# Designing a minibinder for a rhodanese-like domain-containing protein

The target is a rhodanese-like domain-containing protein from Alphaproteobacteria.

Target sequence: MLEMTAAEAWAHLAQNPDAQLVDVRTRAEWHFVGITNLDDLDRQPILIEWVSADGTANQSFIEDLAAAVSTDTCVLMLCRSGVRSLAAGNAALAAGYKSVINISDGFEGDLDAHQQRGHINGWRFSGLQWRQS

Starting binder: QFYDASDEDLLERLLDLVPYFIRRYKEPGVDPSDEEALRKAGELFIRKAGIDFDSEEKRERFLRIFAEAYRRVKAQ

Computed backbone of the complex, before any changes:
Amino acid sequence: MLEMTAAEAWAHLAQNPDAQLVDVRTRAEWHFVGITNLDDLDRQPILIEWVSADGTANQSFIEDLAAAVSTDTCVLMLCRSGVRSLAAGNAALAAGYKSVINISDGFEGDLDAHQQRGHINGWRFSGLQWRQS
Amino acid sequence: QFYDASDEDLLERLLDLVPYFIRRYKEPGVDPSDEEALRKAGELFIRKAGIDFDSEEKRERFLRIFAEAYRRVKAQ
């Protein structure tokens, strides 16, 4: 599967108006951590949980994805740090999505030496637009 | 299977989120030794995050693990 950093993903979305960002984090993460802000790209993130906050699988993930975007749409998968989004992206490829990109450093990025995110890589660390609710 | 959380997996995820919850809703008055107060904080978390449970058993499990996560965050 093709991978991009968050900064590369922003550039890709800017160059490809039909591409869509799919945020596969939990509702709790969207609410408490924040979400991407794509207003300057005239889009909104598509929000579909890969796994719920209580750890329950979203058995409807592919059905929900298909309701939001066609299999011909390039989808860029985003989670906290690239792990869940890789799994969601592989499921999308298996379901017939032709162009799937994993955002490898995620929204919050990797843990640093002090067990904190947002200091090494990720959407927020890269200075990309985001908002809190 | 791989997406059903064990108690340890859910605890790890809640340890990441509880600091955001505390800062957002300013729960500095909650005594982590007060089980009823921790339960109320967990209920607020569930309501604000919009989490739905398909059984009361899963909801009670979540609240128990939330209380443990909260205690650990406050112990730091």

All structures and binding outcomes here are computed predictions, untested by experiment.

## Step 1: Phenylalanine in place of Asp4, isoleucine in place of Asp16, asparagine in place of Lys58

Problem: Is the starting binder predicted to bind better or worse after these mutations?

Solution: Far worse, with no reliable pose. Asp4 and Lys58 only graze the target, but Asp16, in helix 1, forms a salt bridge with target Arg80. Losing that charge pairing is a plausible cause, though not isolated here.

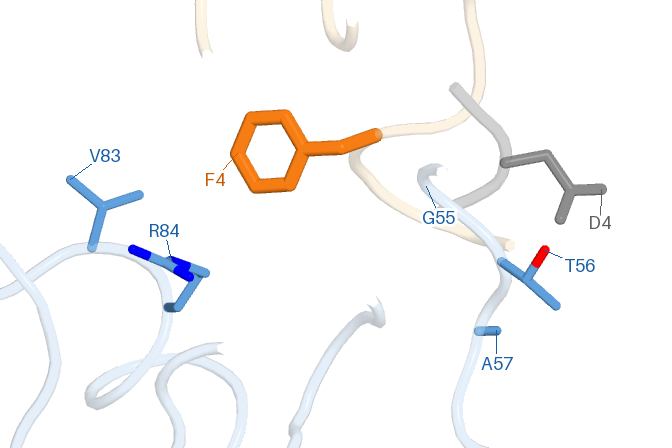
Phenylalanine (orange) in place of Asp4 (gray), overlaid on the earlier pose, with target Gly55, Thr56 and Arg84 (blue). In every panel, a dashed line is a polar contact in that particular model; the discussion ignores those that don't recur across predictions.

## Step 2: Tyrosine in place of Phe21

Problem: Would this helix 1 mutation disrupt binding?

Solution: Yes, predicted binding weakens and the pose becomes uncertain. Phe21 rests against target Phe32, a nonpolar contact that may leave no room or partner for a hydroxyl.

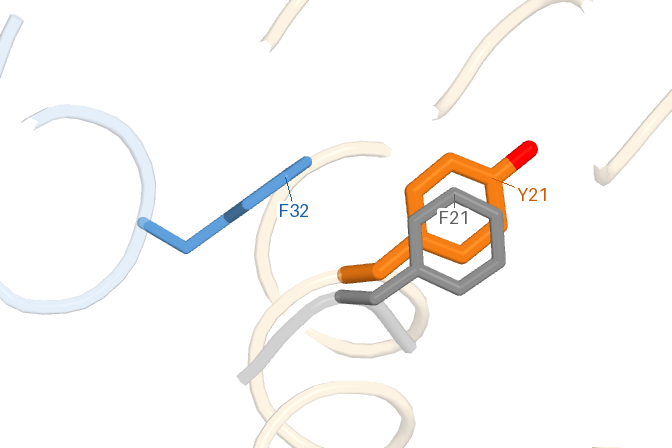
Tyrosine in place of Phe21, with target Phe32.

## Step 3: Isoleucine in place of Asp16, leucine in place of Phe45

Problem: What would you expect from this pair?

Solution: Expect much weaker binding, with no dependable pose. The bridge to target Arg80 is forfeited, as is the helix 2 ring lying against target Ala28 and Phe32. Either loss could matter.

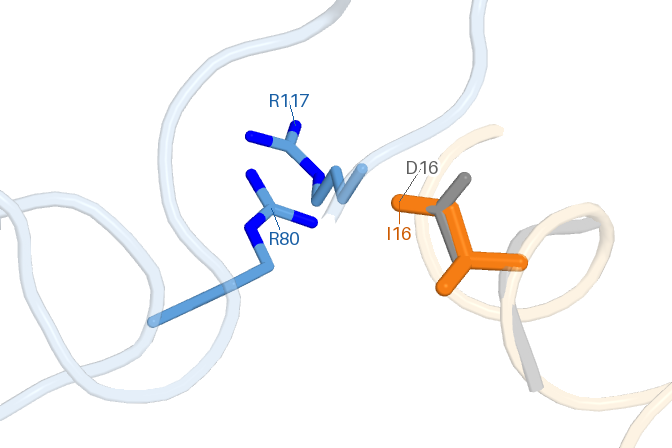
Isoleucine in place of Asp16, overlaid on the earlier pose, with target Arg80 and Arg117.

## Step 4: Glycine in place of Asp4, methionine in place of Leu10

Problem: Do these mutations make predicted binding better or worse?

Solution: Better, and both are kept. Gly4 still brushes target Gly55, and Met10, in helix 1, meets target Asp54 as leucine did. Binder Phe2 newly touches target Trp50 and Ala57, perhaps because glycine loosens the opening loop, but neither mutation is tested alone.

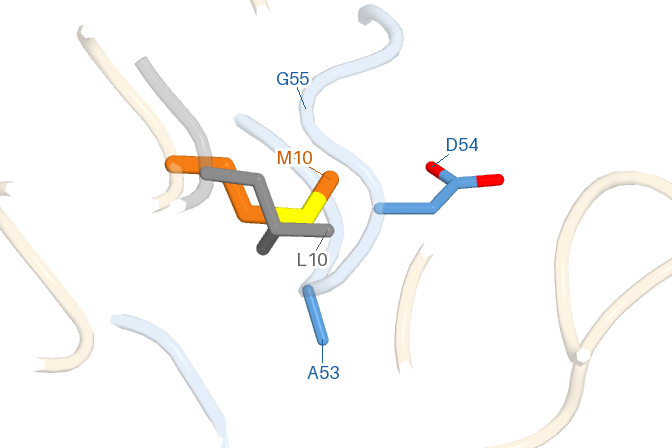
Methionine in place of Leu10, with target Ala53, Asp54 and Gly55.

## Step 5: Serine in place of Gln1, glutamate in place of Asp16, alanine in place of Lys48

Problem: Would these mutations disrupt binding in the best design so far?

Solution: No, predicted binding improves, and all three carry forward. The longer Glu16 bridges to target Arg117 as well as Arg80. In helix 2, Lys48 only skimmed target His31 and Phe32, whereas Ala48 hydrogen-bonds to His31 through its backbone. Ser1 gives up a faint contact with target Trp50. The credit cannot be divided.

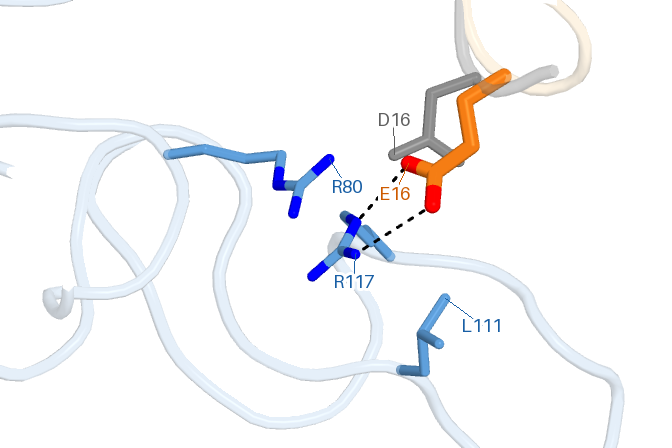
Glutamate in place of Asp16, with target Arg80, Leu111 and Arg117.

## Step 6: Isoleucine in place of Phe53

Problem: What would you expect from this loop mutation?

Solution: Expect roughly unchanged binding, so Phe53 stays. A light touch on target Ala53 becomes packing against target Asp54, and binder Met10 and Ala49 gain contacts. Possibly offsetting this, binder Tyr25 loses its hydrogen bond to target His31, and binder Arg13 nears the like-charged target Arg84.

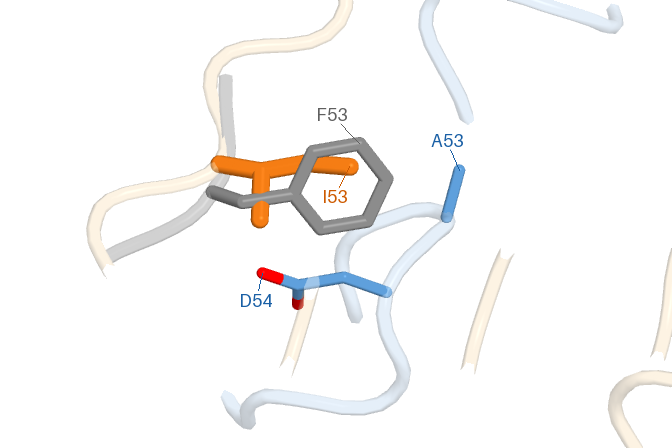
Isoleucine in place of Phe53, with target Ala53 and Asp54.

## Step 7: Proline in place of Lys26

Problem: Is predicted binding better or worse with this loop mutation?

Solution: Better, and Pro26 is retained. The contacts do not explain why: neither residue steadily touches the target, and binder Arg24 and Tyr25 lose hydrogen bonds to target His31. Proline may stiffen the loop.

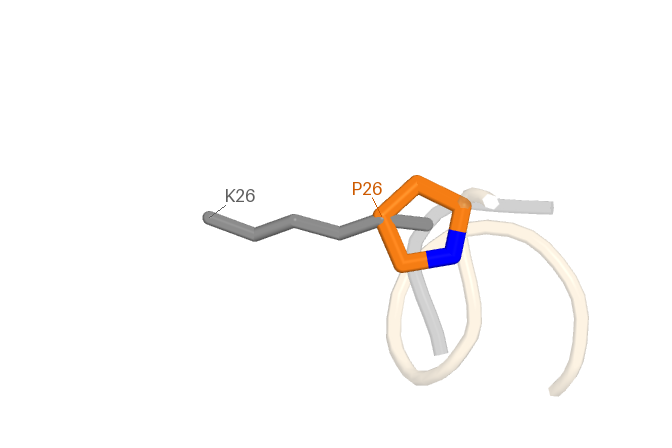
Proline in place of Lys26, with no target residue close enough to draw.

## Step 8: Alanine in place of Tyr3, proline in place of Glu16

Problem: Would this pair disrupt binding?

Solution: Yes, severely in the prediction. Tyr3 lies against target Val51 and Arg84, while alanine merely grazes target Thr56. Pro16 loses the salt bridges and may distort helix 1, where Leu17 leaves target Glu29 and Tyr20 loses its hydrogen bond to target Glu108. New contacts from binder Ala5 and Gly50 do not compensate.

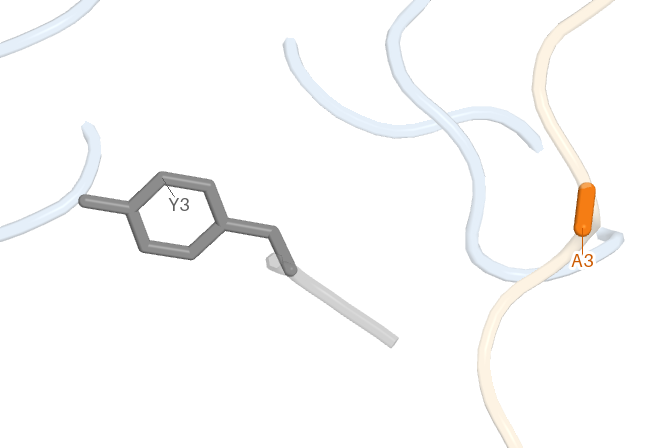
Alanine in place of Tyr3, with the old binder overlaid on the new pose and no target residue nearby.

## Step 9: Proline in place of Phe53

Problem: What would you expect with proline in this loop?

Solution: Expect far weaker binding and no trustworthy pose. Phe53 here rests on target Asp54. Since isoleucine was tolerated, the likely trouble is proline's constrained backbone or smaller size.

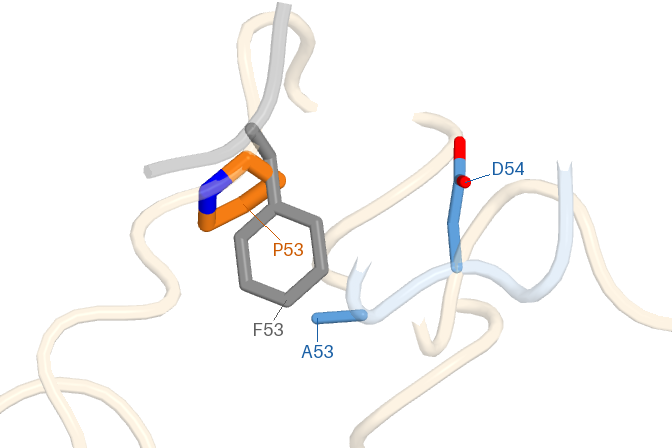
Proline in place of Phe53, overlaid on the earlier pose, with target Ala53 and Asp54.

## Step 10: Isoleucine in place of Leu17

Problem: Does this helix 1 mutation make predicted binding better or worse?

Solution: Neither, it should be similar, and Leu17 remains. Isoleucine keeps the contact with target Glu29 and adds target Ala28 and Phe32. Either aliphatic shape apparently fills the site adequately.

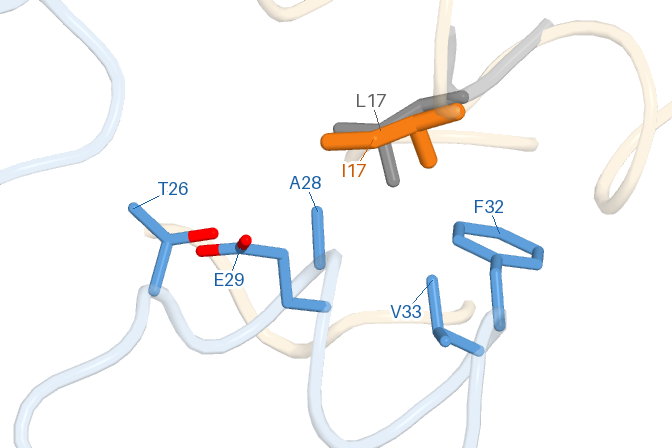
Isoleucine in place of Leu17, with target Ala28, Glu29 and Phe32.

## Step 11: Tyrosine in place of Arg24

Problem: Would this helix 1 mutation disrupt binding?

Solution: Yes, modelled binding drops sharply, leaving no settled pose. Arg24 hydrogen-bonds to the backbone of target Ser133, the last residue of the sequence. A rigid, neutral ring probably cannot substitute for that long, charged donor.

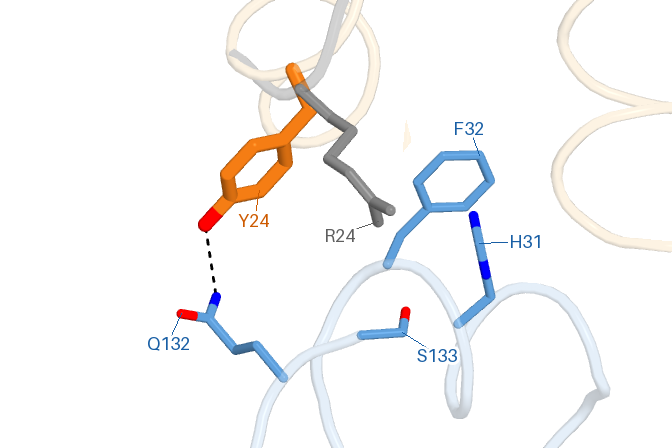
Tyrosine in place of Arg24, with target His31, Phe32, Gln132 and Ser133.

## Step 12: Leucine in place of Phe21

Problem: What would you expect with leucine here?

Solution: Expect much weaker binding, without a reliable pose. Together with the tyrosine result, this suggests that target Phe32 favors a partner that is both aromatic and nonpolar.

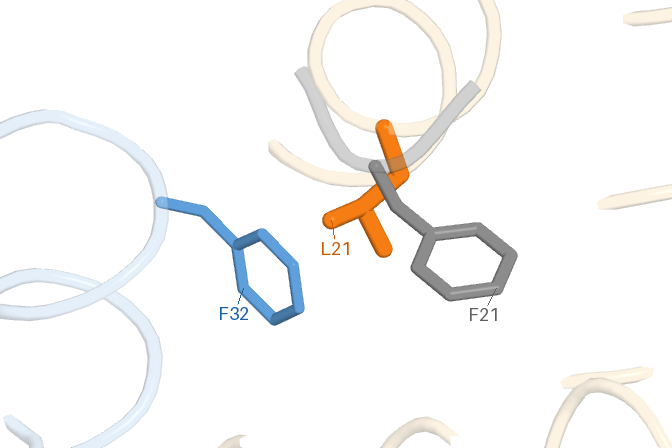
Leucine in place of Phe21, overlaid on the earlier pose, with target Phe32.

## Step 13: Phenylalanine in place of Gly4, leucine in place of Phe45 and of Ala48

Problem: Is predicted binding better or worse after these mutations?

Solution: Far worse, and the pose is uncertain. Gly4 lies beside target Gly55 and Ala48 against target His31, so added bulk may crowd either site. Leu45 also removes a ring from target Ala28 and Phe32. No single cause can be assigned.

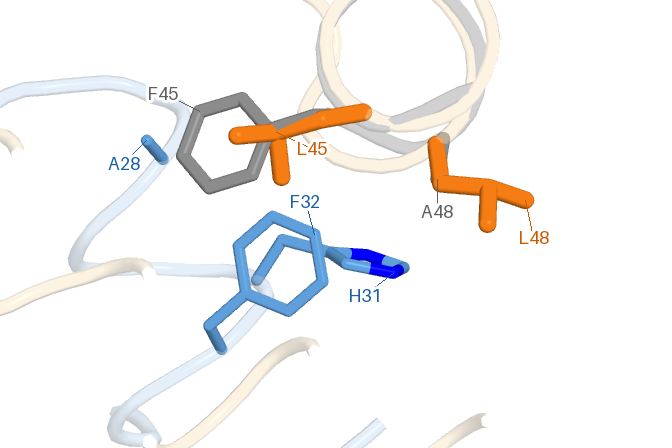
Leucines in place of Ala48 and Phe45, overlaid on the earlier pose, with target Ala28, His31 and Phe32.

## Step 14: Isoleucine in place of Glu16

Problem: Would this mutation alone disrupt binding?

Solution: Yes, predicted binding falls steeply. The salt bridges to target Arg80 and Arg117 give way to a faint touch on Arg80. This isolates position 16 and suggests that these arginines need an acidic partner.

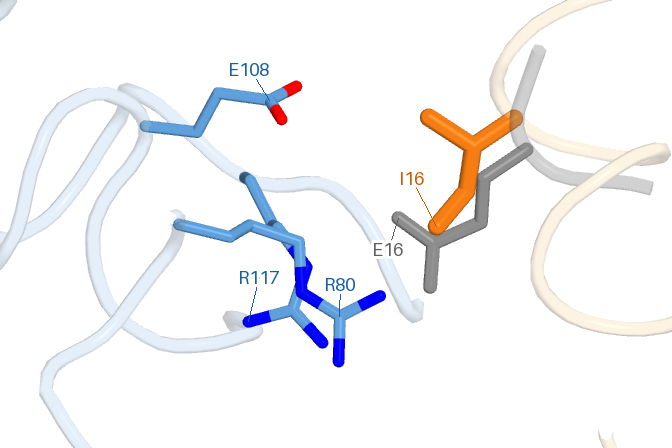
Isoleucine in place of Glu16, with target Arg80, Glu108 and Arg117.

## Step 15: Leucine in place of Arg24

Problem: What would you expect from an aliphatic residue here?

Solution: Expect far weaker binding, with no convincing pose. Leucine suits helices, but its side chain cannot hydrogen-bond to target Ser133, which probably accounts for the loss.

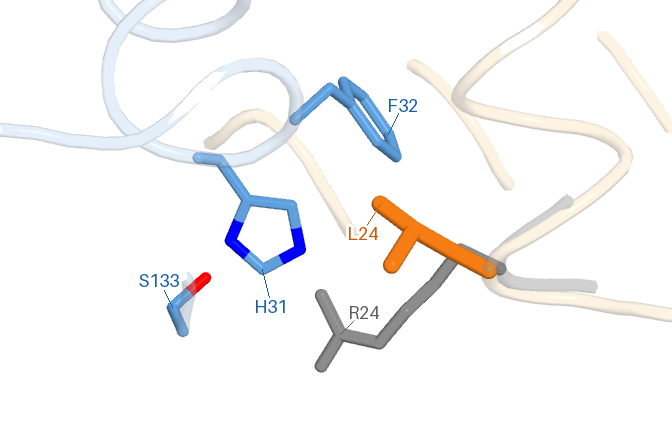
Leucine in place of Arg24, overlaid on the earlier pose, with target His31, Phe32 and Ser133.

## Step 16: Leucine in place of Pro32

Problem: Is predicted binding better or worse with this loop mutation?

Solution: Better, and Leu32 joins the best design so far. Neither residue makes lasting contact with the target, so the interface offers no explanation.

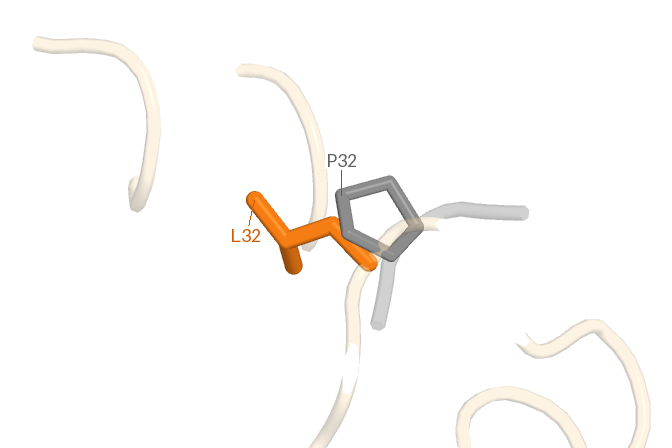
Leucine in place of Pro32, with no target residue close enough to draw.

## Step 17: Glycine in place of Ala5, isoleucine in place of Glu16, phenylalanine in place of Ala48

Problem: Would these mutations disrupt binding?

Solution: Yes, heavily in the prediction, and no clear pose emerges. Ala5 only skims target Asp54 and Gly55, while Ala48 bonds to target His31 through its backbone. Isoleucine at 16 was very damaging alone, so the other mutations cannot be judged.

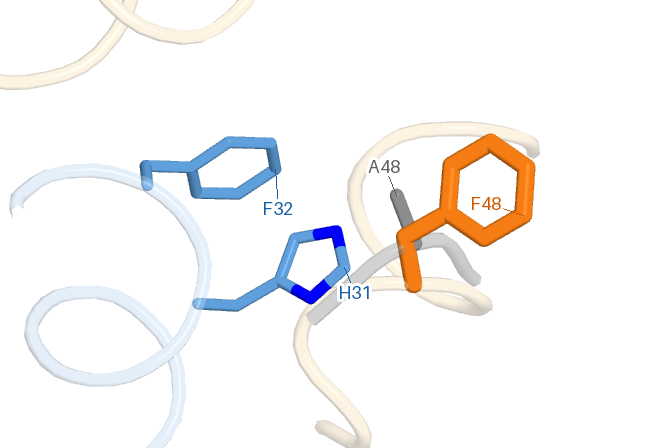
Phenylalanine in place of Ala48, with target His31 and Phe32.

## Step 18: Histidine in place of Arg24

Problem: What would you expect from this polar replacement?

Solution: Expect much weaker binding. Histidine settles against target Phe32 and loses the bond to target Ser133, probably because it is too short. Elsewhere, binder Phe62 leaves target Ala53, and binder Asp54 approaches the like-charged target Asp54.

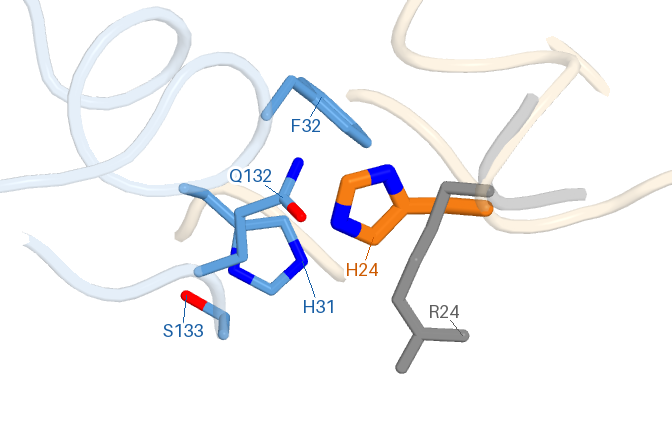
Histidine in place of Arg24, with target His31, Phe32, Gln132 and Ser133.

## Step 19: Threonine in place of Tyr3, histidine in place of Tyr25, tyrosine in place of Arg61

Problem: Is predicted binding better or worse after these mutations?

Solution: Worse. Thr3 loses tyrosine's packing against target Thr26, Val51 and Arg84, His25 retains only a light touch on target Phe32, and Tyr61, in helix 3, gives up a marginal contact with target Asp54. The pose shifts, and binder Arg24 gains hydrogen bonds to target His31. Lost aromatic packing plausibly outweighs that gain.

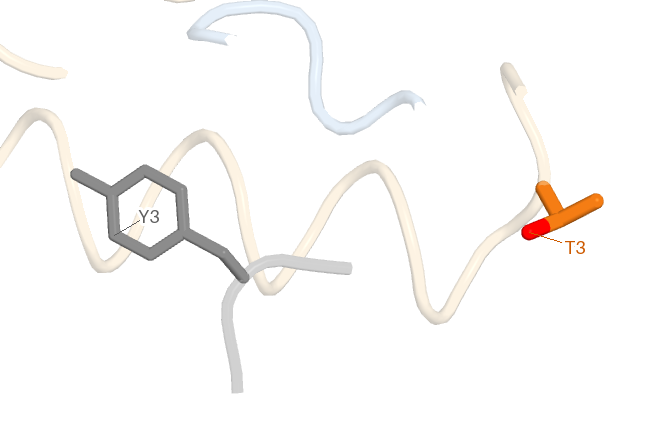
Threonine in place of Tyr3, with the old binder overlaid on the new pose and no target residue nearby.

## The final design

The overall best comes from step 16. It carries Ser1, Gly4, Met10, Glu16, Pro26, Leu32 and Ala48, and is confidently modelled and predicted to bind far better than the start.

Final binder: SFYGASDEDMLERLLELVPYFIRRYPEPGVDLSDEEALRKAGELFIRAAGIDFDSEEKRERFLRIFAEAYRRVKAQ

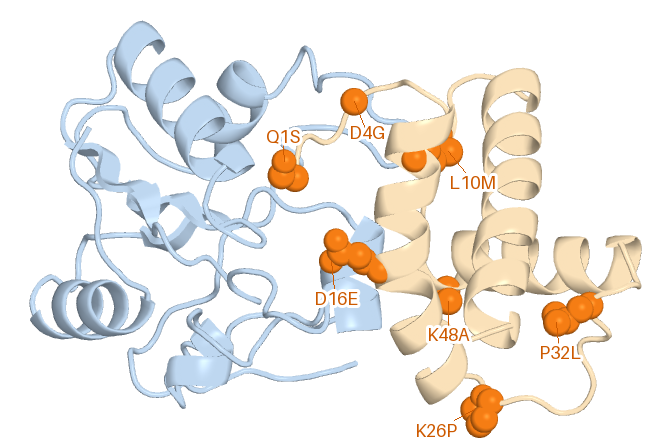
The final complex, with the target pale blue, the binder pale orange and the mutated side chains as orange spheres.

## What this target wants from a binder

The predictions most clearly favor an acid at binder position 16, with glutamate reaching target Arg80 and Arg117, arginine at 24 for the backbone of target Ser133, and phenylalanine at 21 against target Phe32. Binder Tyr20, Tyr25 and Phe45 also surround that ring, with Tyr20 hydrogen-bonding to target Glu108 and Arg124, while Tyr3 covers target Val51 and Arg84. These aromatics look worth keeping, although none is mutated alone.

Small residues at binder positions 4 and 48 are favored only in combination with other mutations. Isoleucine is tolerated at 17 and 53, and Pro26 and Leu32 help without steady target contact. The predictions argue against losing the charge at 16, putting tyrosine or leucine at 21, replacing Arg24, or placing proline at 53.